Designing a minibinder for a Rhizophagus irregularis BTB domain-containing protein

How can a small helical protein grip a surface that mixes oily side chains with polar and charged groups? Covering the oily parts is favorable, but polar groups that lose their water need new partners. Here a 63-residue minibinder faces such a site on a BTB domain-containing protein from Rhizophagus irregularis. All structures and changes in binding come from computation, not measurement.

Target: MVTRFFSKLSQNYIELLKDDEYYDITIEVGEDPDVKIFRAHMNILCYRSPYLRRIIKSNNKNNDNALAHIKLSNTSPEIFQIVLEYIYGGILSLDEKDTSDLLKVLATADKLSLQELVDYLQGYLIENKFEQLEQYFEFSQQISSNSNNLFKLQEFCTNLMVQSSEKVLKSLNFISLPENL

Starting binder: QKKYSPEAKAEFQEIFKELMAEAKEFKKMYRANGGKFTDEQQAAFDAFKKKYEVKFEEVRRSA

Folding the sequences together gives this model.
Amino acid sequence: MVTRFFSKLSQNYIELLKDDEYYDITIEVGEDPDVKIFRAHMNILCYRSPYLRRIIKSNNKNNDNALAHIKLSNTSPEIFQIVLEYIYGGILSLDEKDTSDLLKVLATADKLSLQELVDYLQGYLIENKFEQLEQYFEFSQQISSNSNNLFKLQEFCTNLMVQSSEKVLKSLNFISLPENL
Amino acid sequence: QKKYSPEAKAEFQEIFKELMAEAKEFKKMYRANGGKFTDEQQAAFDAFKKKYEVKFEEVRRSA
């Protein structure tokens, strides 16, 4: 029998992320004027994200006495913060997030090769946000088509086109709203 | 229920790309009109939606 003490361990790693102590890498996220520099810990990043492990390993060949620095494109500081909390503490706070933000979190999780989070978010979106996925079909299809790893979302979108094309066409009535994606 | 070949799925995706390219022009028109369509523009938008409904149906029949 193995006794597990995960809750406090998770909380302590979230505290580490927030305290900016012992950081050994910086991560630039976003585009001007909405850019943020995150201070982070290579050991945590490398063991939680296969993608970041590859990026950090490549970067280590450049300078052995400078603070490591990487840049992440195609994500925002707000979305990356959510993903970092998952990386550090296994915590995911989705309350009051709209579906477009959840799809952005899914896209970032997929880019970072966070398979557990990818699987969870696809199931969550399809079970709990299917009407919003239909309402914003253009974005849902774009996210799913840009990946080889989003099989459930891809199947959902294909089934809509095949079986319920009237819903796809109806979603165009929301095209009249400002584009926020 | 019905499974589609990779070729049929690719055809659905291509039709969707065409649909979105044309929908972009309707978005511009709607915004230029202050968030509405004229009666003529609404008829064109309805015809556009019908055109693509037919295209989706054609792939379903041939798959």

Each mutant is made from the best design so far and compared with it. Residues numbered up to 63 are the binder's, and those above 100 are the target's.

Mutant 1. Problem: Would Leu19Asn, Tyr30Leu and Phe48Tyr hurt how this binder sticks to the target? Solution: Yes, they are predicted to hurt. Leu19 in the first helix and Phe48 in the second both rest on target Leu172, while Tyr30 has no stable contact. The mutant cannot be placed reliably. Adding polar groups beside a leucine may be the cost.

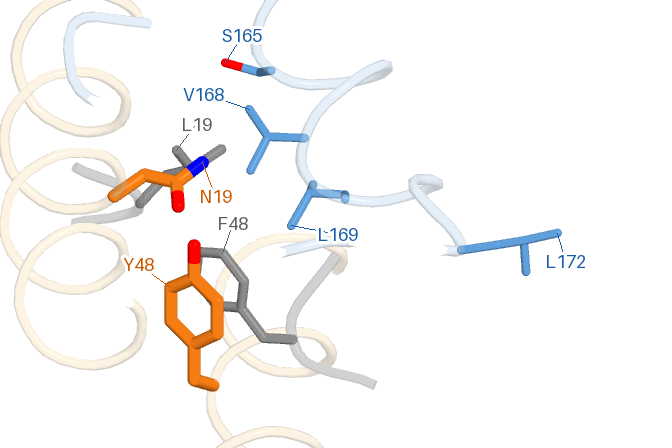
Leu19Asn and Phe48Tyr near target Leu169 and Leu172, with old side chains gray, new ones orange and target residues blue. In every panel, a dashed line is a polar contact in that particular model; the text goes by what most predictions agree on, which may be fewer bonds.

Mutant 2. Problem: Do Phe16Leu, Leu19Pro and Arg31Lys improve recognition of the target? Solution: No, predicted recognition worsens. Phe16, in the first helix, lies against target Phe137, Gln141, Met161 and Val168, whereas Arg31 only grazes the target. No dependable complex emerges. Leucine may underfill the space at 16, and proline probably disrupts the helix.

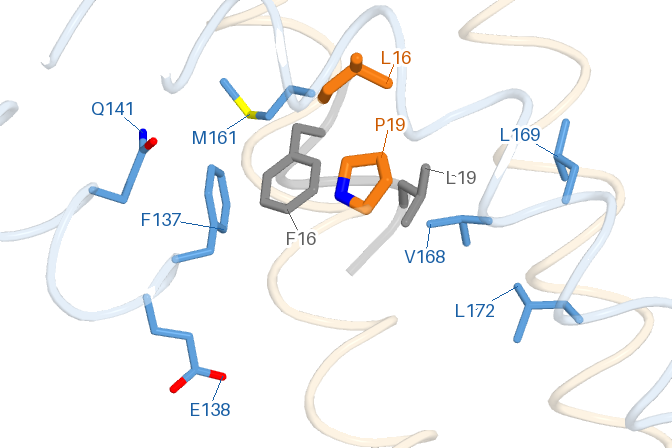
Phe16Leu and Leu19Pro near target Phe137, Met161 and Leu172.

Mutant 3. Problem: In the computational model, do Leu19Trp and Lys27Leu tighten or loosen the complex? Solution: They loosen it. Lys27, in the first helix, forms a salt bridge with target Glu138 that leucine cannot make, and tryptophan may crowd Leu172. With the mutant's placement uncertain, both explanations are tentative.

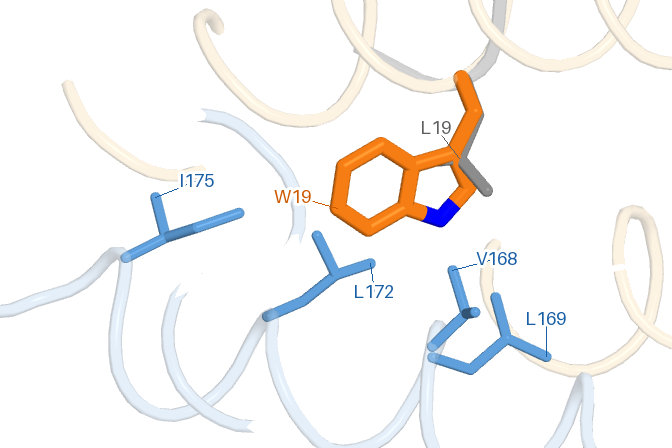
Leu19Trp, overlaid on the earlier design's pose, near target Leu169 and Leu172.

Mutant 4. Problem: How is binding affected by Tyr52Ser and Phe56Leu? Solution: Negatively, the model predicts. In the second helix, Tyr52 brushes target Leu169 and Phe56 leans on Ser165. The mutant has no clear docking position. Losing two rings may weaken the interface or the binder's own core.

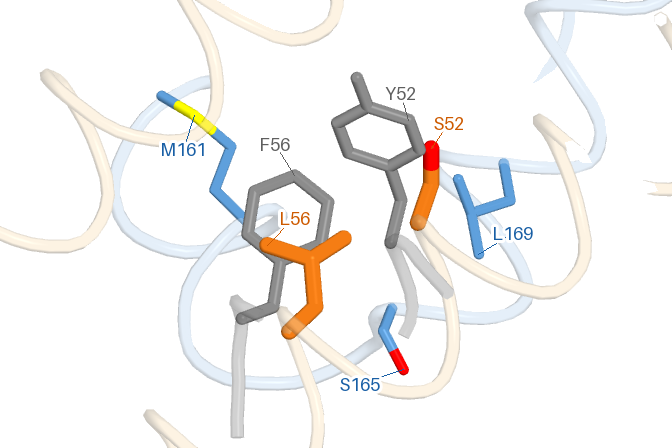
Tyr52Ser and Phe56Leu near target Ser165 and Leu169.

Mutant 5. Problem: Would Gln13His and Phe16Tyr hurt how the binder sticks? Solution: No, they are predicted to help greatly. Gln13, in the first helix, only skims target Gln141 and Met161, but His13 hydrogen-bonds to Thr158 and packs against Met161. Tyr16 keeps all of phenylalanine's partners. Histidine's polar ring plausibly suits this mixed patch, though neither mutation is tested alone. Both carry forward.

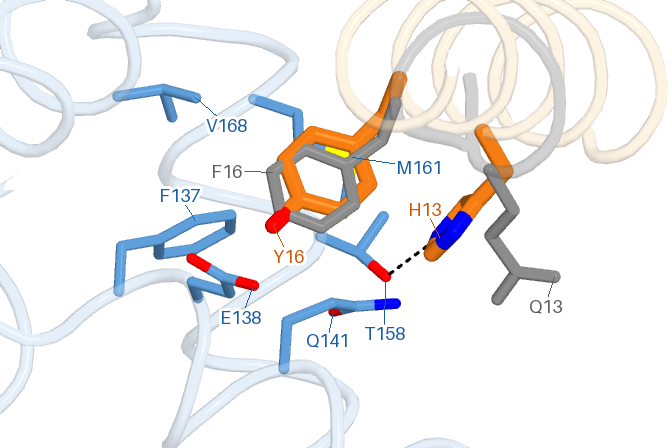
Gln13His and Phe16Tyr near target Phe137, Gln141, Thr158 and Met161.

Mutant 6. Problem: Do Tyr30Phe, Arg31Lys and Arg60Leu improve recognition? Solution: No, predicted recognition worsens sharply. Tyr30 now lies against target Ile175 and Ser176, and Arg31 remains peripheral. Arg60, in the second helix, hydrogen-bonds to Ser165 and the Val162 backbone. Leucine's side chain can do neither, which may explain why no reliable complex forms.

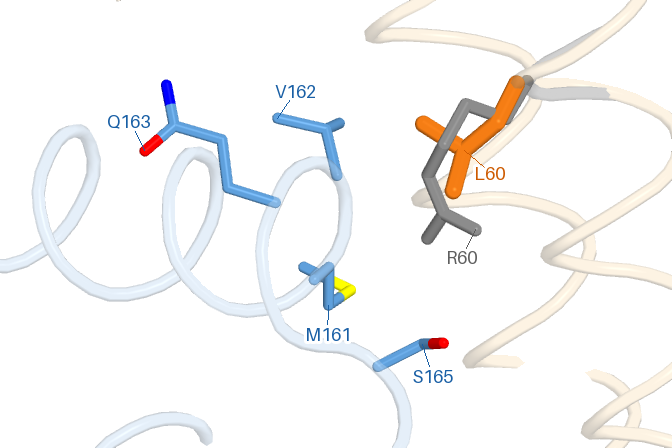
Arg60Leu near target Val162 and Ser165.

Mutant 7. Problem: Do Lys2Trp, Phe48Leu and Glu53Lys tighten or loosen the modelled complex? Solution: They loosen it. Near the binder's N-terminus, Lys2 just reaches target Gln163, while Trp2 covers Thr158, Asn159 and Val162. However, Leu48 loses phenylalanine's hold on Leu172. Lys53 touches Leu169 as glutamate does, with its charge reversed. The added surface apparently fails to offset the other changes.

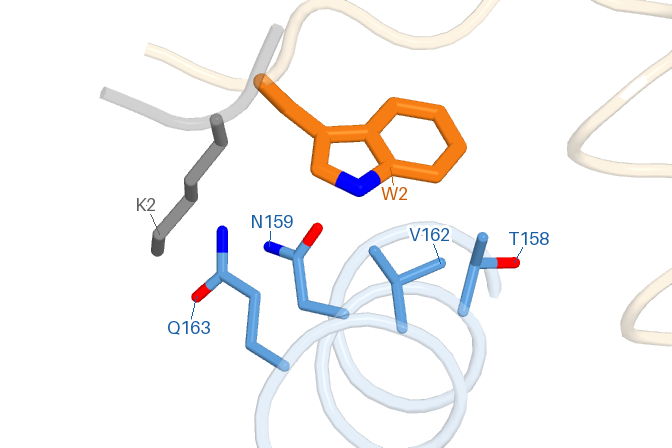
Lys2Trp near target Thr158, Asn159 and Val162.

Mutant 8. Problem: How is binding affected by His13Val, Phe26Trp and Arg60Ser? Solution: Very negatively, by prediction. Val13 loses the hydrogen bond to target Thr158 and hardly reaches Met161. Ser60 only grazes Val162, seemingly too short for arginine's bonds. Trp26 gives up a faint contact with Ile175. The two lost polar anchors are the likeliest causes.

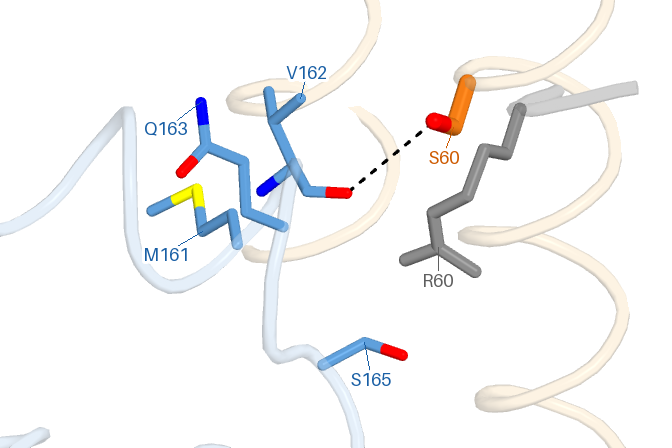
Arg60Ser near target Val162 and Ser165.

Mutant 9. Problem: Would His13Thr, Leu19Phe and Arg60Ile hurt how the binder sticks? Solution: Yes, they are predicted to hurt badly. The mutations alter both polar anchors and enlarge the residue that currently meets target Leu169 and Leu172. The model cannot settle on a placement, so their separate effects are unknown.

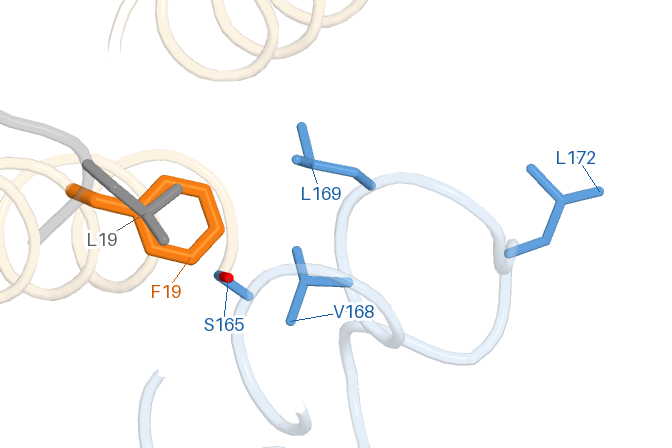
Leu19Phe near target Leu169 and Leu172.

Mutant 10. Problem: Do Tyr4Gln and Arg60Ile improve recognition? Solution: No, predicted recognition is much worse. Gln4, in the N-terminal loop, retains tyrosine's contact with target Val162. Ile60 makes neither of arginine's hydrogen bonds, and binder Met20 slips off Leu172. This points toward Arg60 without isolating it.

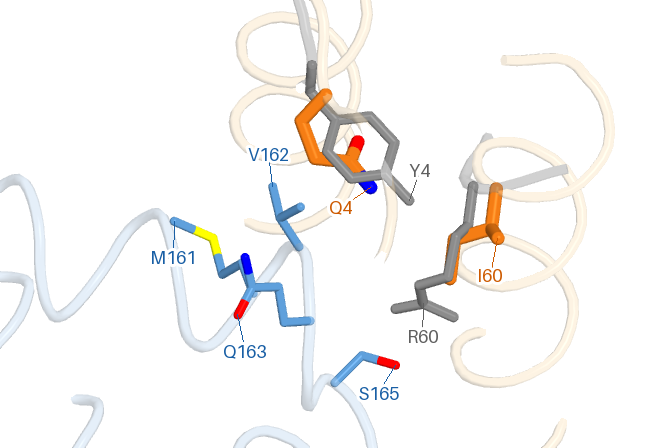
Tyr4Gln and Arg60Ile near target Val162 and Ser165.

Mutant 11. Problem: In the model, do Gln1Ser, Ala23Phe and Tyr30His tighten or loosen the complex? Solution: They tighten it. In the first helix, Ala23 scarcely reaches target Ile175, but Phe23 packs against the loop residues Leu172 and Phe174. His30 meets Phe174 in place of Ile175 and Ser176. Ser1, like glutamine, only brushes Gln163. Binder Leu19 leaves Leu169 and Met20 leaves Leu172, but gathering rings around Phe174 plausibly outweighs this. All three mutations are kept.

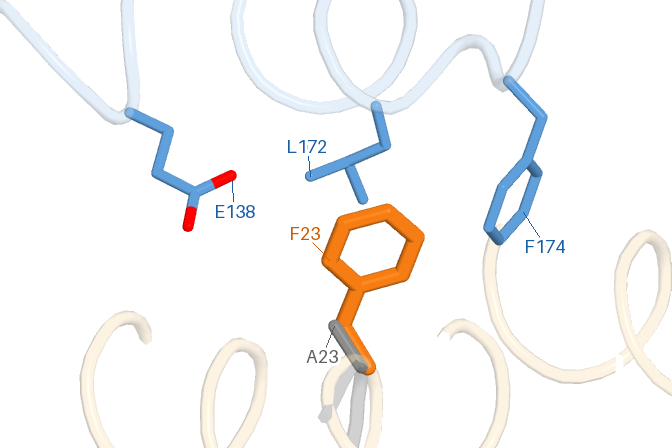
Ala23Phe near target Leu172 and Phe174.

Mutant 12. Problem: How is binding affected by Leu19Val, Phe48Tyr and Arg60Tyr? Solution: Negatively, with a large predicted loss. Val19 trades target Leu172 for Leu169, Tyr48 stays on Leu172, and Tyr60 only skims Val162. Binder Lys27 gains Ile175 and Phe56 gains Leu169, yet this packing seems a poor substitute for arginine's hydrogen bonds.

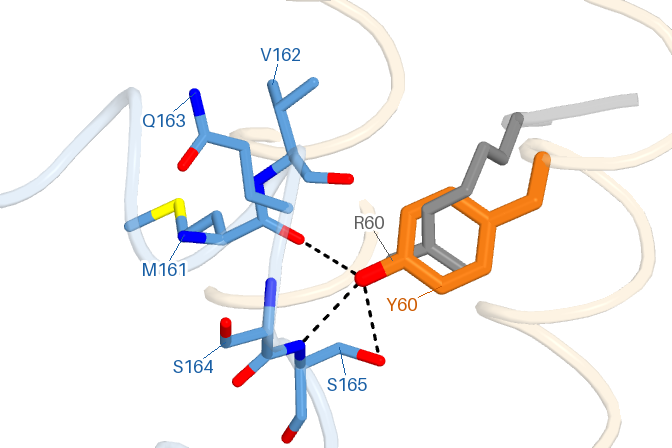
Arg60Tyr near target Val162 and Ser165.

Mutant 13. Problem: Would Phe12Tyr, Tyr16Lys and Phe45Tyr hurt how the binder sticks? Solution: Yes, severe harm is predicted. Phe12 covers target Met161 and Val162, and Phe45, in the second helix, meets Phe174. The mutant has no trustworthy placement. Two hydroxyls and a charge on largely oily surfaces probably make burial costly.

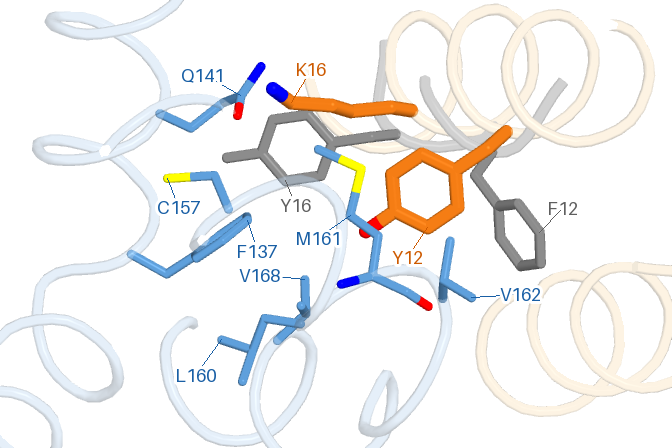
Phe12Tyr and Tyr16Lys, overlaid on the earlier design's pose, near target Phe137, Met161 and Val162.

Mutant 14. Problem: Do Tyr16Met, Tyr52Val and Phe56Ile improve recognition? Solution: No, predicted recognition falls steeply. Met16 keeps tyrosine's partners, Val52 packs against target Leu169 and Leu172, and Ile56 adds Met161 and Val168 to Ser165. Binder Met20 and Phe23 also gain partners, while His13 loses Met161 and Leu19 loses Leu172. These contacts do not explain so large a drop, though the three lost rings may have fitted more snugly.

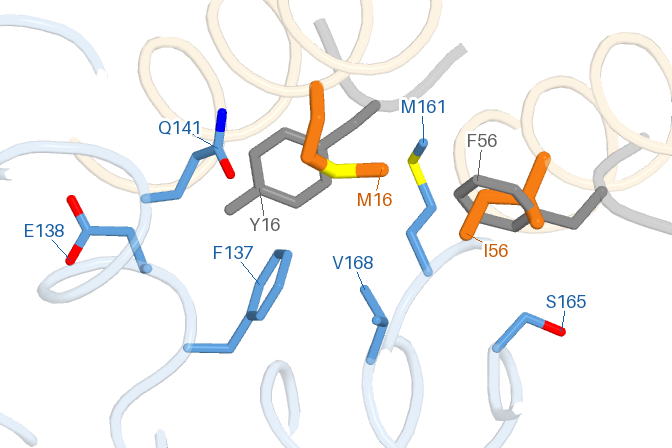
Tyr16Met and Phe56Ile near target Phe137, Met161, Ser165 and Val168.

Mutant 15. Problem: Do Lys27Arg, Phe37Leu and Tyr52Phe tighten or loosen the modelled complex? Solution: They tighten it. Arg27 preserves the salt bridge to target Glu138, adds a hydrogen bond to the Asn173 backbone, and lies against Phe174 and Ser176. Leu37, in the loop between the helices, stays on Phe174, and Phe52 still just brushes Leu169. Binder Leu19 shifts from Leu172 to Leu169. Arginine's broad, hydrogen-bonding tip is the likeliest source of the gain, although all three mutations arrive, and are kept, together.

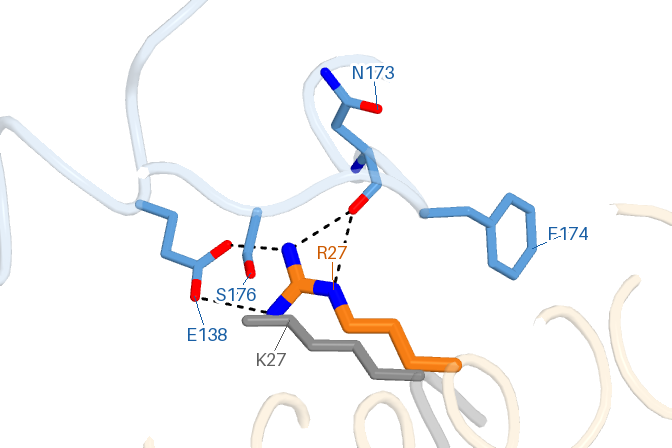
Lys27Arg near target Glu138, Asn173, Phe174 and Ser176.

The best design overall combines the mutations of mutants 5, 11 and 15. It has a confidently modelled interface and is predicted to bind far better than the starting binder.

Best design: SKKYSPEAKAEFHEIYKELMAEFKEFRKMHRANGGKLTDEQQAAFDAFKKKFEVKFEEVRRSA

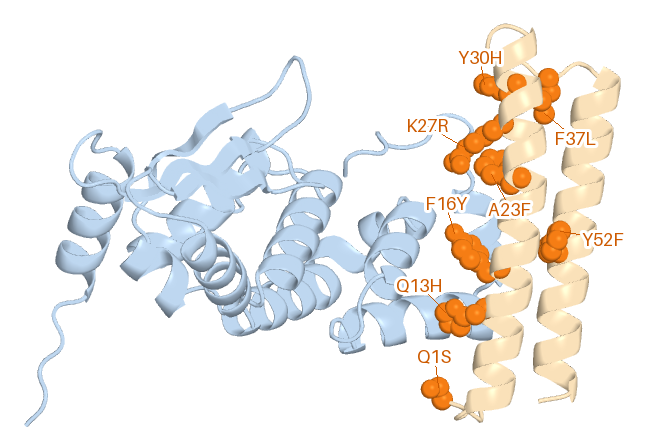
The final complex, with the target pale blue, the binder pale orange and side chains that differ from the start as orange spheres.

What does this target want? The predictions favor a hydrophobic, largely aromatic face held by a few polar anchors, though every lesson comes from grouped mutations. On the target's helices, they favor binder Phe12 over Met161 and Val162, Tyr16 against Phe137, Gln141, Met161 and Val168, Leu19 on Leu169, and Phe56 on Ser165. Around the target's loop, binder Phe23, His30, Leu37 and Phe45 gather at Phe174.

The favored anchors are His13, which in the final model hydrogen-bonds to target Gln141 and Thr158; Arg27, which links Glu138 and the Asn173 backbone; and Arg60, which bonds to the Val162 backbone. Every mutant that replaces Arg60 is predicted to be far worse.

The predictions also argue against replacing Leu19 or Phe48, removing the rings at 16, 52 and 56, or giving up a polar anchor for a nonpolar side chain. More contacts alone do not ensure tighter predicted binding.